# Editing an antibody Fv against a bacterial heavy metal transport/detoxification protein

Target sequence: MKFSVPEMSCGHCVATIEKAVKSVDPDAEIACDLASKTVEINSGSSASDMNVAIKEAGYDSSLLETA

Starting Fv: VH: EVKLQESGPGLVAPSQSLSITCTVSGFSLTDYLVNWVRQPPGKGLEWLGMIWRDGTTNYNSALKSRLSISKDNSKSQVFLKMNSLQTDDTARYYCARDGALVEGGLEDYWGQGTSVTVSS VL: DIELTQSPASLAVSLGQRATISCRASKSVSRKYVSDLFWYQQKPGQPPKLLIYLADDRASGVPDRFWGSGSGTDFTLNIHPVEEEDAATYYCQHISRTSITFGAGTKLEIK

Computed backbone of the complex, before any changes:
Amino acid sequence: MKFSVPEMSCGHCVATIEKAVKSVDPDAEIACDLASKTVEINSGSSASDMNVAIKEAGYDSSLLETA
Amino acid sequence: EVKLQESGPGLVAPSQSLSITCTVSGFSLTDYLVNWVRQPPGKGLEWLGMIWRDGTTNYNSALKSRLSISKDNSKSQVFLKMNSLQTDDTARYYCARDGALVEGGLEDYWGQGTSVTVSS
Amino acid sequence: DIELTQSPASLAVSLGQRATISCRASKSVSRKYVSDLFWYQQKPGQPPKLLIYLADDRASGVPDRFWGSGSGTDFTLNIHPVEEEDAATYYCQHISRTSITFGAGTKLEIK
């Protein structure tokens, strides 16, 4: 699953998003791209749950694709 | 290798302006924000302000009327200007890059700082 | 505006013992998954160095004897066992989208 996170503009932002995603699924694989402002997640958790986690971490996000 | 190095005047007279240059290497200023922090001798750390990747700035509200932060991405330089210096502006001035996640956790990057004394 | 209050201002700890340093925020710095609270170490003559980020994650290269805990307004940095090289001043820090605040610092001495 892949998300657009336009407010992800810094390394602390990346650390925050990763921590939120791992709090939902500790086994998730995460790749953040600051240039494109996208977050790619490989997880058994739903895209809806991950979108909520990123938003509750303080970052607006929208689903681009399910991987 | 990520490196930040501050360069400033050393000694400045009261009521004058301070200009410090932070020269960076090993990363692009279009990819990371930079903070300015100062430390008076024997005292704690005080955040002055930051400049974002897009050039947007935020300042310590107590100092914002006297501060200006700018950068030149092509020269890999960040600039701090402070007006109307007083003796209590005597401090070591640091620039620091926003952290990056590496294997093993977040890693931060600071310059060694440059000492500025405000005295007649 | 967040104020951070560190305590104690200084402490002396014997080698091998535990040091505990407190940071209290004037309002909550926590969200559902994260706390925007950081810890720095500064040795004499050196720039500050990140120890703990997001309240309880160790920065790169930081040994296990350092750990952070807390949530909301009350946070601690623990050092156990204390070693000679830990003599330093420790700062807590809060980061928001638009500002950064440091605590006043806690000086750790080895007695």
């Amino acid at each position: 699953m892949k998300f657009s996170v336009p407010e992800m503009s810094c390394g602390h932002c990346v650390a925050t998003i990763e921590k939120a995603v791992k709090s939902v699924d500790p086994d998730a694989e995460i790749a953040c791209d600051l240039a494109s402002k996208t977050v790619e997640i490989n997880s058994g958790s739903s895209a809806s749950d991950m979108n909520v986690a990123i938003k509750e971490a303080g970052y607006d996000s929208s689903l681009l694709e399910t991987a | 290798e990520v490196k930040l190095q501050e360069s400033g005047p050393g000694l400045v007279a009261p009521s004058q302006s301070l200009s410090i240059t932070c020269t960076v290497s090993g990363f692009s200023l279009t990819d990371y924000l930079v903070n300015w922090v100062r430390q008076p001798p024997g005292k704690g750390l005080e955040w002055l302000g930051m400049i974002w990747r897009d050039g947007t700035t935020n300042y310590n509200s107590a100092l914002k009327s006297r501060l200006s932060i700018s950068k030149d991405n092509s020269k890999s330089q960040v600039f701090l200007k402070m007006n109307s210096l007083q003796t209590d502006d005597t401090a070591r001035y640091y620039c620091a890059r926003d952290g990056a996640l590496v294997e093993g956790g977040l890693e931060d990057y600071w310059g060694q700082g440059t000492s500025v004394t405000v005295s007649s | 505006d967040i104020e951070l209050t560190q305590s104690p201002a200084s402490l002396a700890v014997s080698l091998g013992q535990r040091a505990t340093i407190s940071c209290r925020a004037s309002k909550s710095v926590s969200r559902k998954y994260v706390s925007d609270l950081f810890w720095y170490q500064q040795k004499p003559g050196q720039p500050p160095k990140l120890l703990i980020y997001l309240a309880d994650d160790r920065a790169s290269g930081v040994p296990d004897r350092f750990w952070g805990s807390g949530s909301g307004t009350d946070f601690t940095l623990n050092i156990h066992p204390v070693e000679e090289e830990d003599a330093a001043t420790y700062y807590c820090q809060h980061i928001s989208r638009t500002s950064i605040t440091f605590g006043a610092g806690t000086k750790l001495e080895i007695k």

Numbering runs sequentially along each chain, not by an antibody scheme. Binder residues are marked VH or VL, and unmarked residues belong to the target. All structures and effects on binding were computed, and none was measured experimentally.

The site comprised a helix from G11 to V24, a second helical patch at A53, E56 and A57, and neighbouring loops. In the starting design, CDR-H3 met the beginning of the first helix, CDR-L2 faced A15 and K19, and CDR-L1 spanned both helices. CDR-L3 reached H12 and the loop residues E7, G58 and Y59.

Each variant was made from the best design so far, called the parent, and compared with it.

## VL V34->L, VL D57->Q and VL R97->Y

This variant ranked far lower than the starting design and was discarded. In the parent, VL V34 lay against T16 and K19, while VL D57 and VL R97 formed salt bridges with K19 and E7, respectively. Removing those charges may have been costly, but the variant could not be placed reliably on the target, so its contacts were unknown.

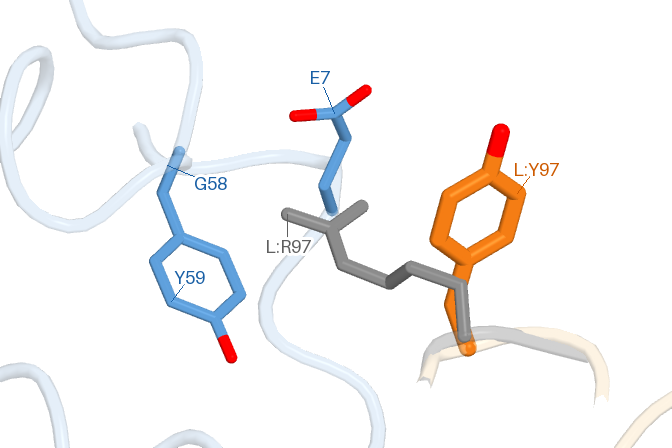
VL R97->Y is laid onto the parent's pose near E7, G58 and Y59, with the old side chain gray, the new one orange and target residues blue. Each close-up shows one of several predicted models, with close polar atoms joined by dashes; some don't hold up in repeat predictions, and the text doesn't count them.

## VH L106->V

Valine at this CDR-H3 position ranked lower, and the parent was retained. The leucine had rested against H12, whereas valine only grazed A15, and VH D98 lost its hydrogen bond to H12. The shorter side chain probably reached the helix less well.

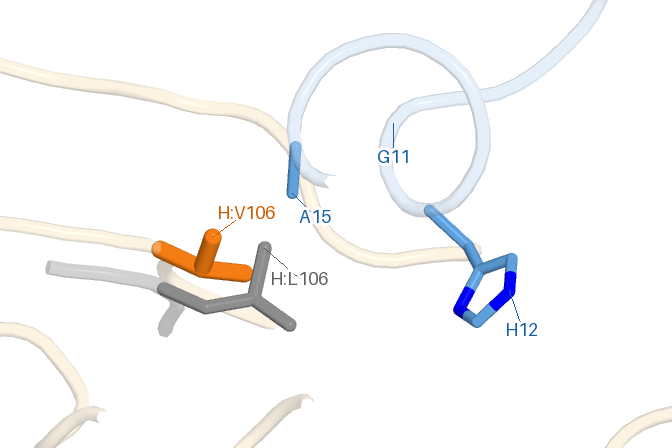
VH L106->V is shown with G11, H12 and A15.

## VL F38->Y

This CDR-L1 edit was predicted to tighten binding, and the variant became the parent. Tyrosine preserved the ring's contact with H12 and added a hydrogen bond to it. VL D36 also gained a hydrogen bond to H12, while VH D98 lost its own. The added hydroxyl plausibly gave the histidine, which is both aromatic and polar, a better arrangement of partners.

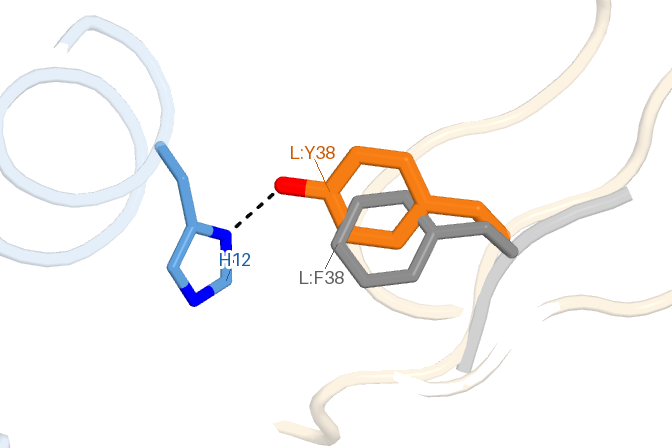
VL F38->Y is shown beside H12.

## VH L106->W and VL R31->H

The pair ranked about level with the parent and was not adopted. Tryptophan covered G11, H12 and A15, where leucine now made only faint contact. In CDR-L1, histidine lost the arginine's hydrogen bond to the A57 backbone. A gain may have offset a loss, although neither edit was tested alone.

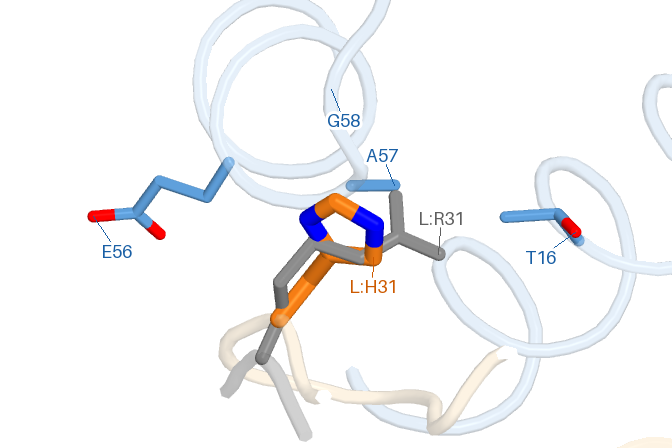
VL R31->H is shown with T16, E56, A57 and G58.

## VH L106->I, VL K32->R and VL Y53->L

Predicted binding was much weaker, so the parent stayed. VL R32 preserved the lysine's salt bridge with E56. However, VH I106 made no lasting contact, and the framework residue VL L53 only brushed A15, against which the tyrosine had rested. Poorer coverage of A15 may have contributed.

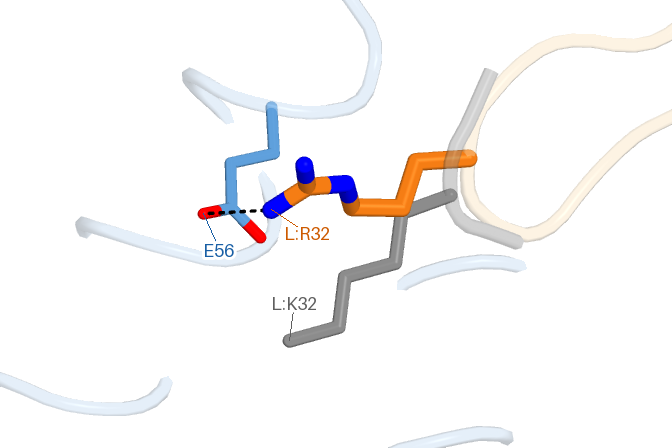
VL K32->R is shown beside E56.

## VL D57->Y and VL I95->L

By the model, this variant was far less likely to bind, and it was dropped. VL Y57 still lay against K19 but could not replace the aspartate's salt bridge. VL L95 met H12 as isoleucine had, yet H12 switched its hydrogen bond from VL D36 to VH D98. Either the lost charge or this rearrangement could have mattered.

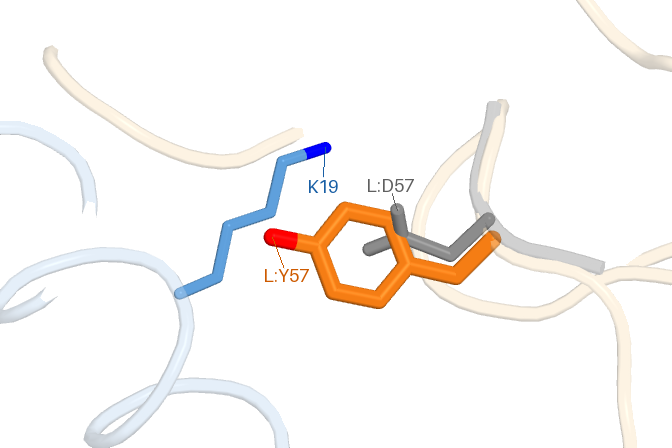
VL D57->Y is shown beside K19.

## VH L101->R, VL Y33->L and VL R97->L

Together these edits ranked far lower and were not kept. VH R101 gained a salt bridge with E18 but gave up the leucine's contact with V14. VL L33 held A20 and A53 while losing S23 and V24. VL L97 lost both the salt bridge with E7 and the hydrogen bond to the G58 backbone. The new charge pair apparently could not repay these losses.

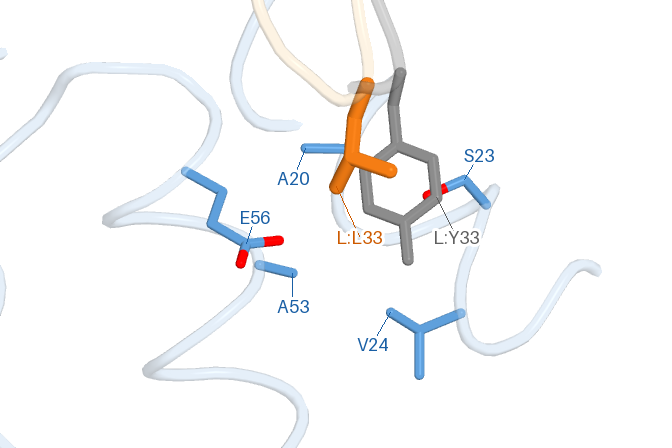
VL Y33->L is shown with A20, S23, V24, A53 and E56.

## VH R53->F, VL Y33->N and VL D36->Q

This combination was expected to hurt binding greatly and was set aside. VH F53 removed a positive charge near K37 but lost the hydrogen bond to the L34 backbone. The small, polar VL N33 largely vacated the tyrosine's patch across the two helices. VL Q36 bonded to T16 instead of H12, and VL Y38 also lost its hydrogen bond to H12. Disruption along CDR-L1 was a plausible contributor.

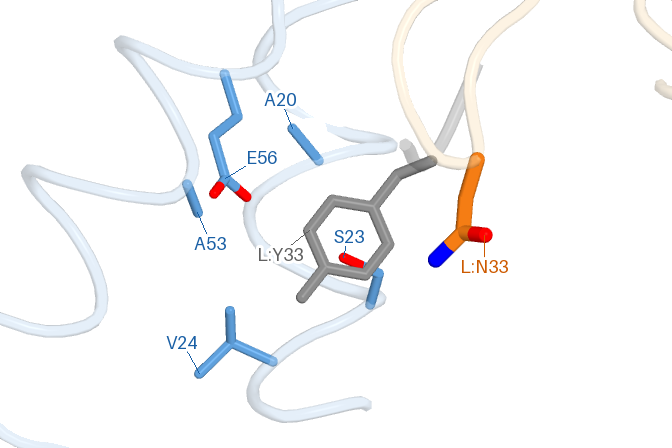
VL Y33->N is shown with A20, S23, V24, A53 and E56.

## VL D56->Y

This single CDR-L2 edit ranked far lower, leaving the parent in place. Aspartate had formed a salt bridge with K19, whereas tyrosine found no stable partner. Farther away, VL D36 let go of H12, and new VH contacts with G11 and L34 did not compensate. The result suggested that the negative charge mattered, perhaps also for seating the whole Fv.

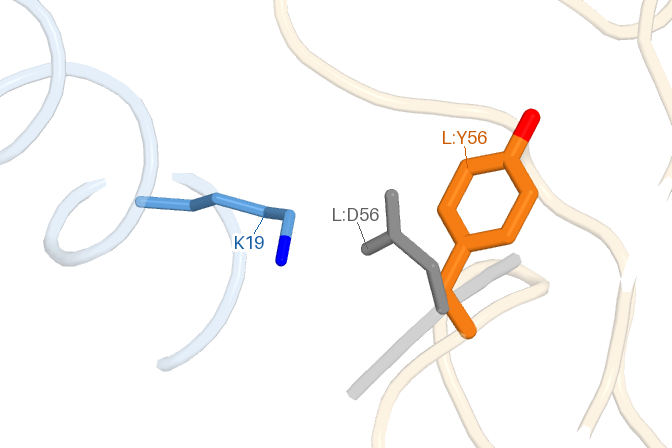
VL D56->Y is shown beside K19.

## VL D36->L and VL Y53->W

The variant was predicted to bind more weakly and was discarded. Leucine's nonpolar side chain could not reproduce the hydrogen bond from VL D36 to H12, and VL W53 simply met A15 as tyrosine had. The salt bridge between VL K32 and E56 also disappeared. Polar contacts thus seemed to have been lost for little return.

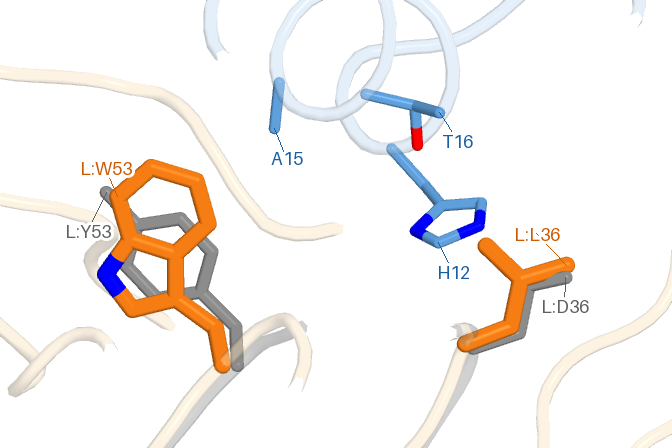
VL D36->L and VL Y53->W are shown with H12, A15 and T16.

## VH L101->P and VL R31->G

These edits made binding less likely, by the model, and were not carried forward. VH P101 touched G11 and V14, where leucine had touched V14 and E18. VL G31 lost the arginine's hold on A57, and VL D36 separated from H12. Proline restricts a backbone and glycine loosens it, so altered loop shapes may also have played a part.

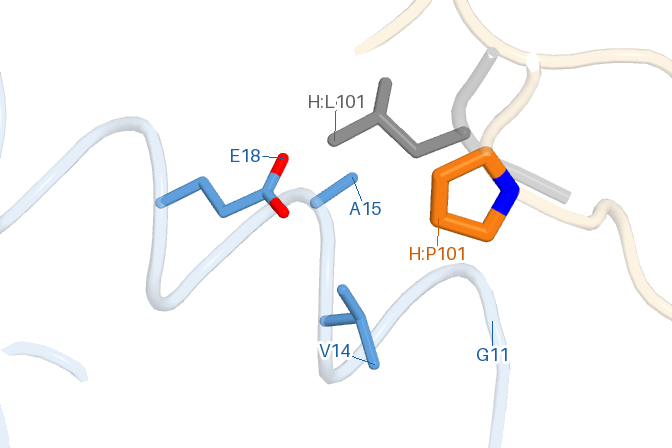
VH L101->P is shown with G11, V14, A15 and E18.

## VH L101->F and VL Y33->M

The pair ranked far lower, and the parent remained. VH F101 kept the leucine's contacts with V14 and E18 and added A15. VL M33, however, only skimmed the surface, where tyrosine had settled against A20, S23, V24 and A53. The contacts pointed to the lost tyrosine as the likelier cause, without isolating it.

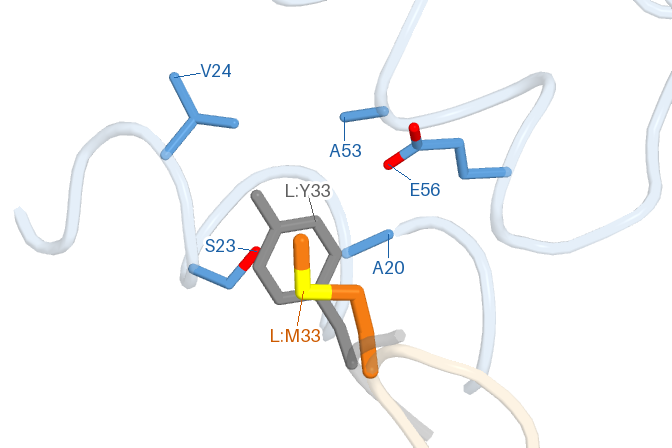
VL Y33->M is shown with A20, S23, V24, A53 and E56.

## VH W52->K, VH R53->L and VH L106->F

This variant ranked higher, and all three edits passed into the new parent. In CDR-H2, VH K52 kept the tryptophan's contact with S9 but not C10. VH L53 stayed against L34, giving up a backbone hydrogen bond but removing the positive charge near K37. VH F106 sat firmly against G11 and A15, which leucine had only grazed, and the VL I95 backbone gained a hydrogen bond to H12. Less repulsion and fuller coverage of the helix were both plausible benefits, but no single edit could be credited.

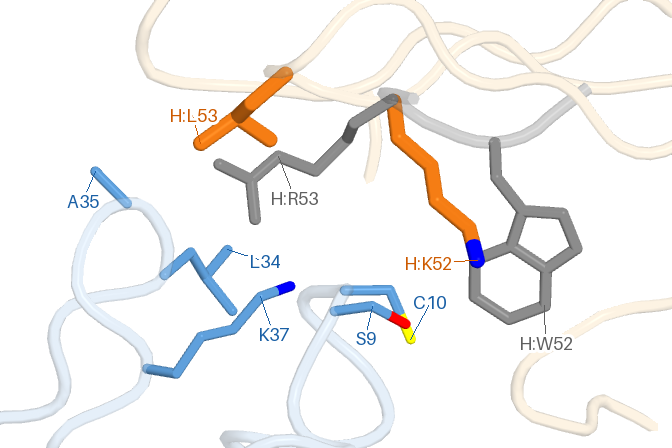
VH R53->L and VH W52->K are shown with S9, C10, L34, A35 and K37.

## VL R97->S

Predicted binding was essentially unchanged, and the parent kept its arginine. Serine lost the salt bridge with E7, the hydrogen bond to G58 and the contact with Y59, and only brushed E7, S9, C10 and C13. The contacts did not explain why so much could be lost at so little cost.

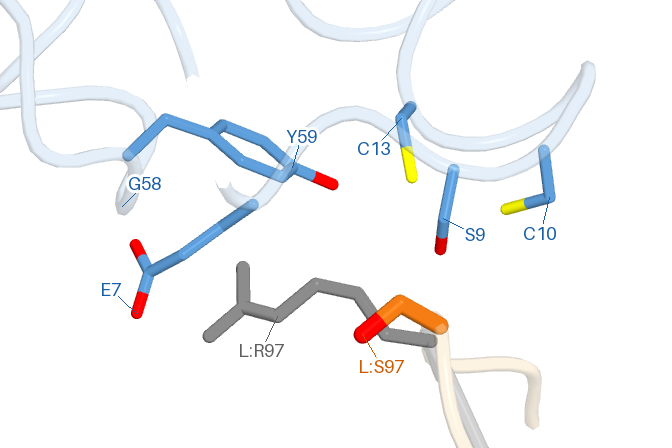
VL R97->S is shown with E7, S9, C10, C13, G58 and Y59.

## VL V34->W

With tryptophan here, the Fv was predicted to bind far more weakly, so valine stayed. The large ring retained T16 and K19 and reached A57, but contacts were lost between VL R31 and A57, VH K52 and S9, and VH L101 and A15. Its bulk probably displaced a neighbour and shifted the Fv.

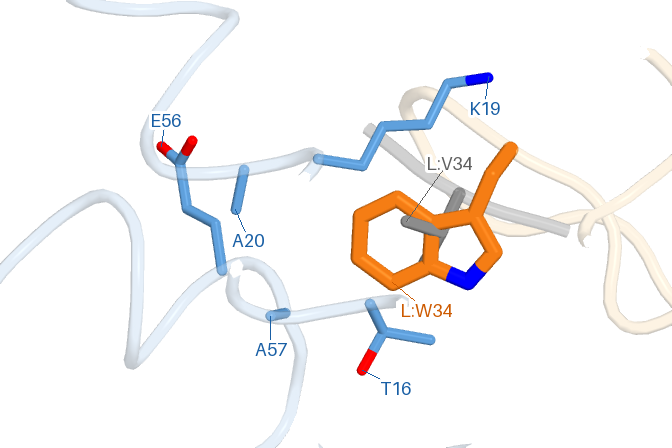
VL V34->W is shown with T16, K19, A20, E56 and A57.

## VH L101->F and VL I95->P

The pair was expected to help binding, and the variant became the parent. VH F101 met V14, A15 and E18, just as leucine had. VL P95 remained against H12 but lost the backbone hydrogen bond, and VH D98 lost contact with C10. These contacts did not explain the gain, although a closer aromatic fit or a stiffer CDR-L3 was possible. The result did support the inference that VL Y33->M had caused the earlier drop when paired with VH L101->F.

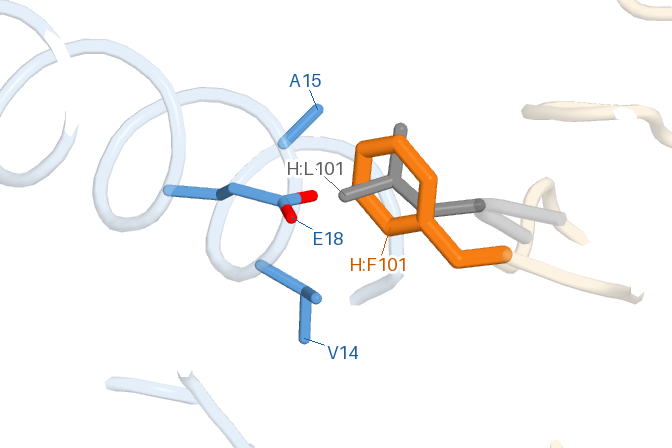
VH L101->F is shown with V14, A15 and E18.

## VH L33->S, VL R31->F and VL Y33->F

This variant ranked far lower and was not adopted. VH S33 loosened the leucine's contact with C10. VL F31 lay along E56, A57 and G58 without the arginine's hydrogen bond. VL F33 lost A20 and A53, and VL D36 bonded to T16 instead of H12. The tyrosine's hydroxyl may have helped position its ring, though the accompanying edits left this uncertain.

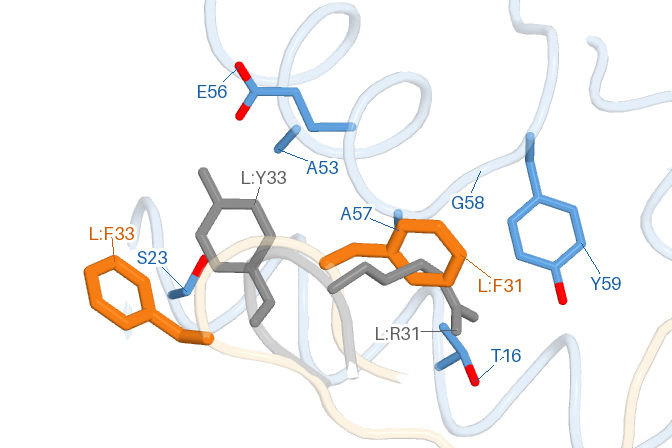
VL R31->F and VL Y33->F are shown with nearby residues including S23, A53, E56, A57 and G58.

## The resulting design

The best design combined VH W52->K, VH R53->L, VH L101->F, VH L106->F, VL F38->Y and VL I95->P. It ranked far higher than the start, and its interface was predicted with confidence.

Final Fv: VH: EVKLQESGPGLVAPSQSLSITCTVSGFSLTDYLVNWVRQPPGKGLEWLGMIKLDGTTNYNSALKSRLSISKDNSKSQVFLKMNSLQTDDTARYYCARDGAFVEGGFEDYWGQGTSVTVSS VL: DIELTQSPASLAVSLGQRATISCRASKSVSRKYVSDLYWYQQKPGQPPKLLIYLADDRASGVPDRFWGSGSGTDFTLNIHPVEEEDAATYYCQHPSRTSITFGAGTKLEIK

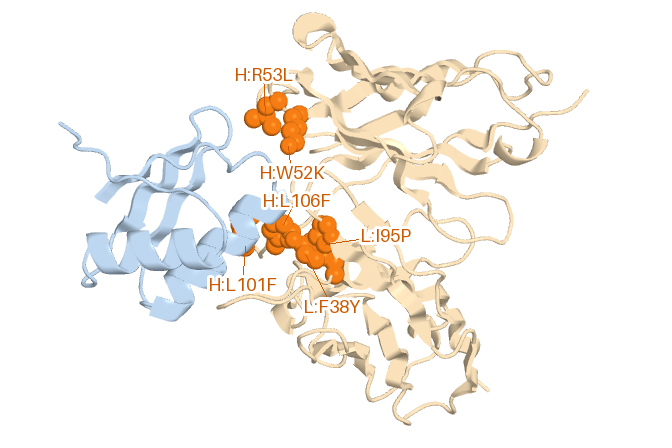
The final complex is shown with the target pale blue, the binder pale orange and side chains that differ from the start as orange spheres.

## What the predictions favored

On the first helix, the predictions favored specific polar partners: hydrogen bonds to H12 from VL Y38 and VL D36, and negative charges facing K19 at VL D56 and VL D57. Single edits supported VL Y38 and VL D56, while evidence for the other two came from combinations.

Around these, the preferred design placed the aromatic VH F101 and VH F106 over G11, V14, A15 and E18, the uncharged VH L53 against L34, VH K52 beside S9, and VL P95 against H12. These residues arrived in groups, so their separate merits remained uncertain. In CDR-L1, the predictions favored keeping VL Y33 across the two helices and a compact VL V34, with the basic VL R31 and VL K32 reaching A57 and E56.

The changes to avoid were removing the acids near K19, disturbing the VL hydrogen bonds to H12, enlarging VL V34, shortening VH L106 and replacing VL Y33, since every variant lacking that tyrosine ranked far lower. By contrast, VL R97 tolerated serine, so its salt bridge with E7 appeared to matter much less than those with K19.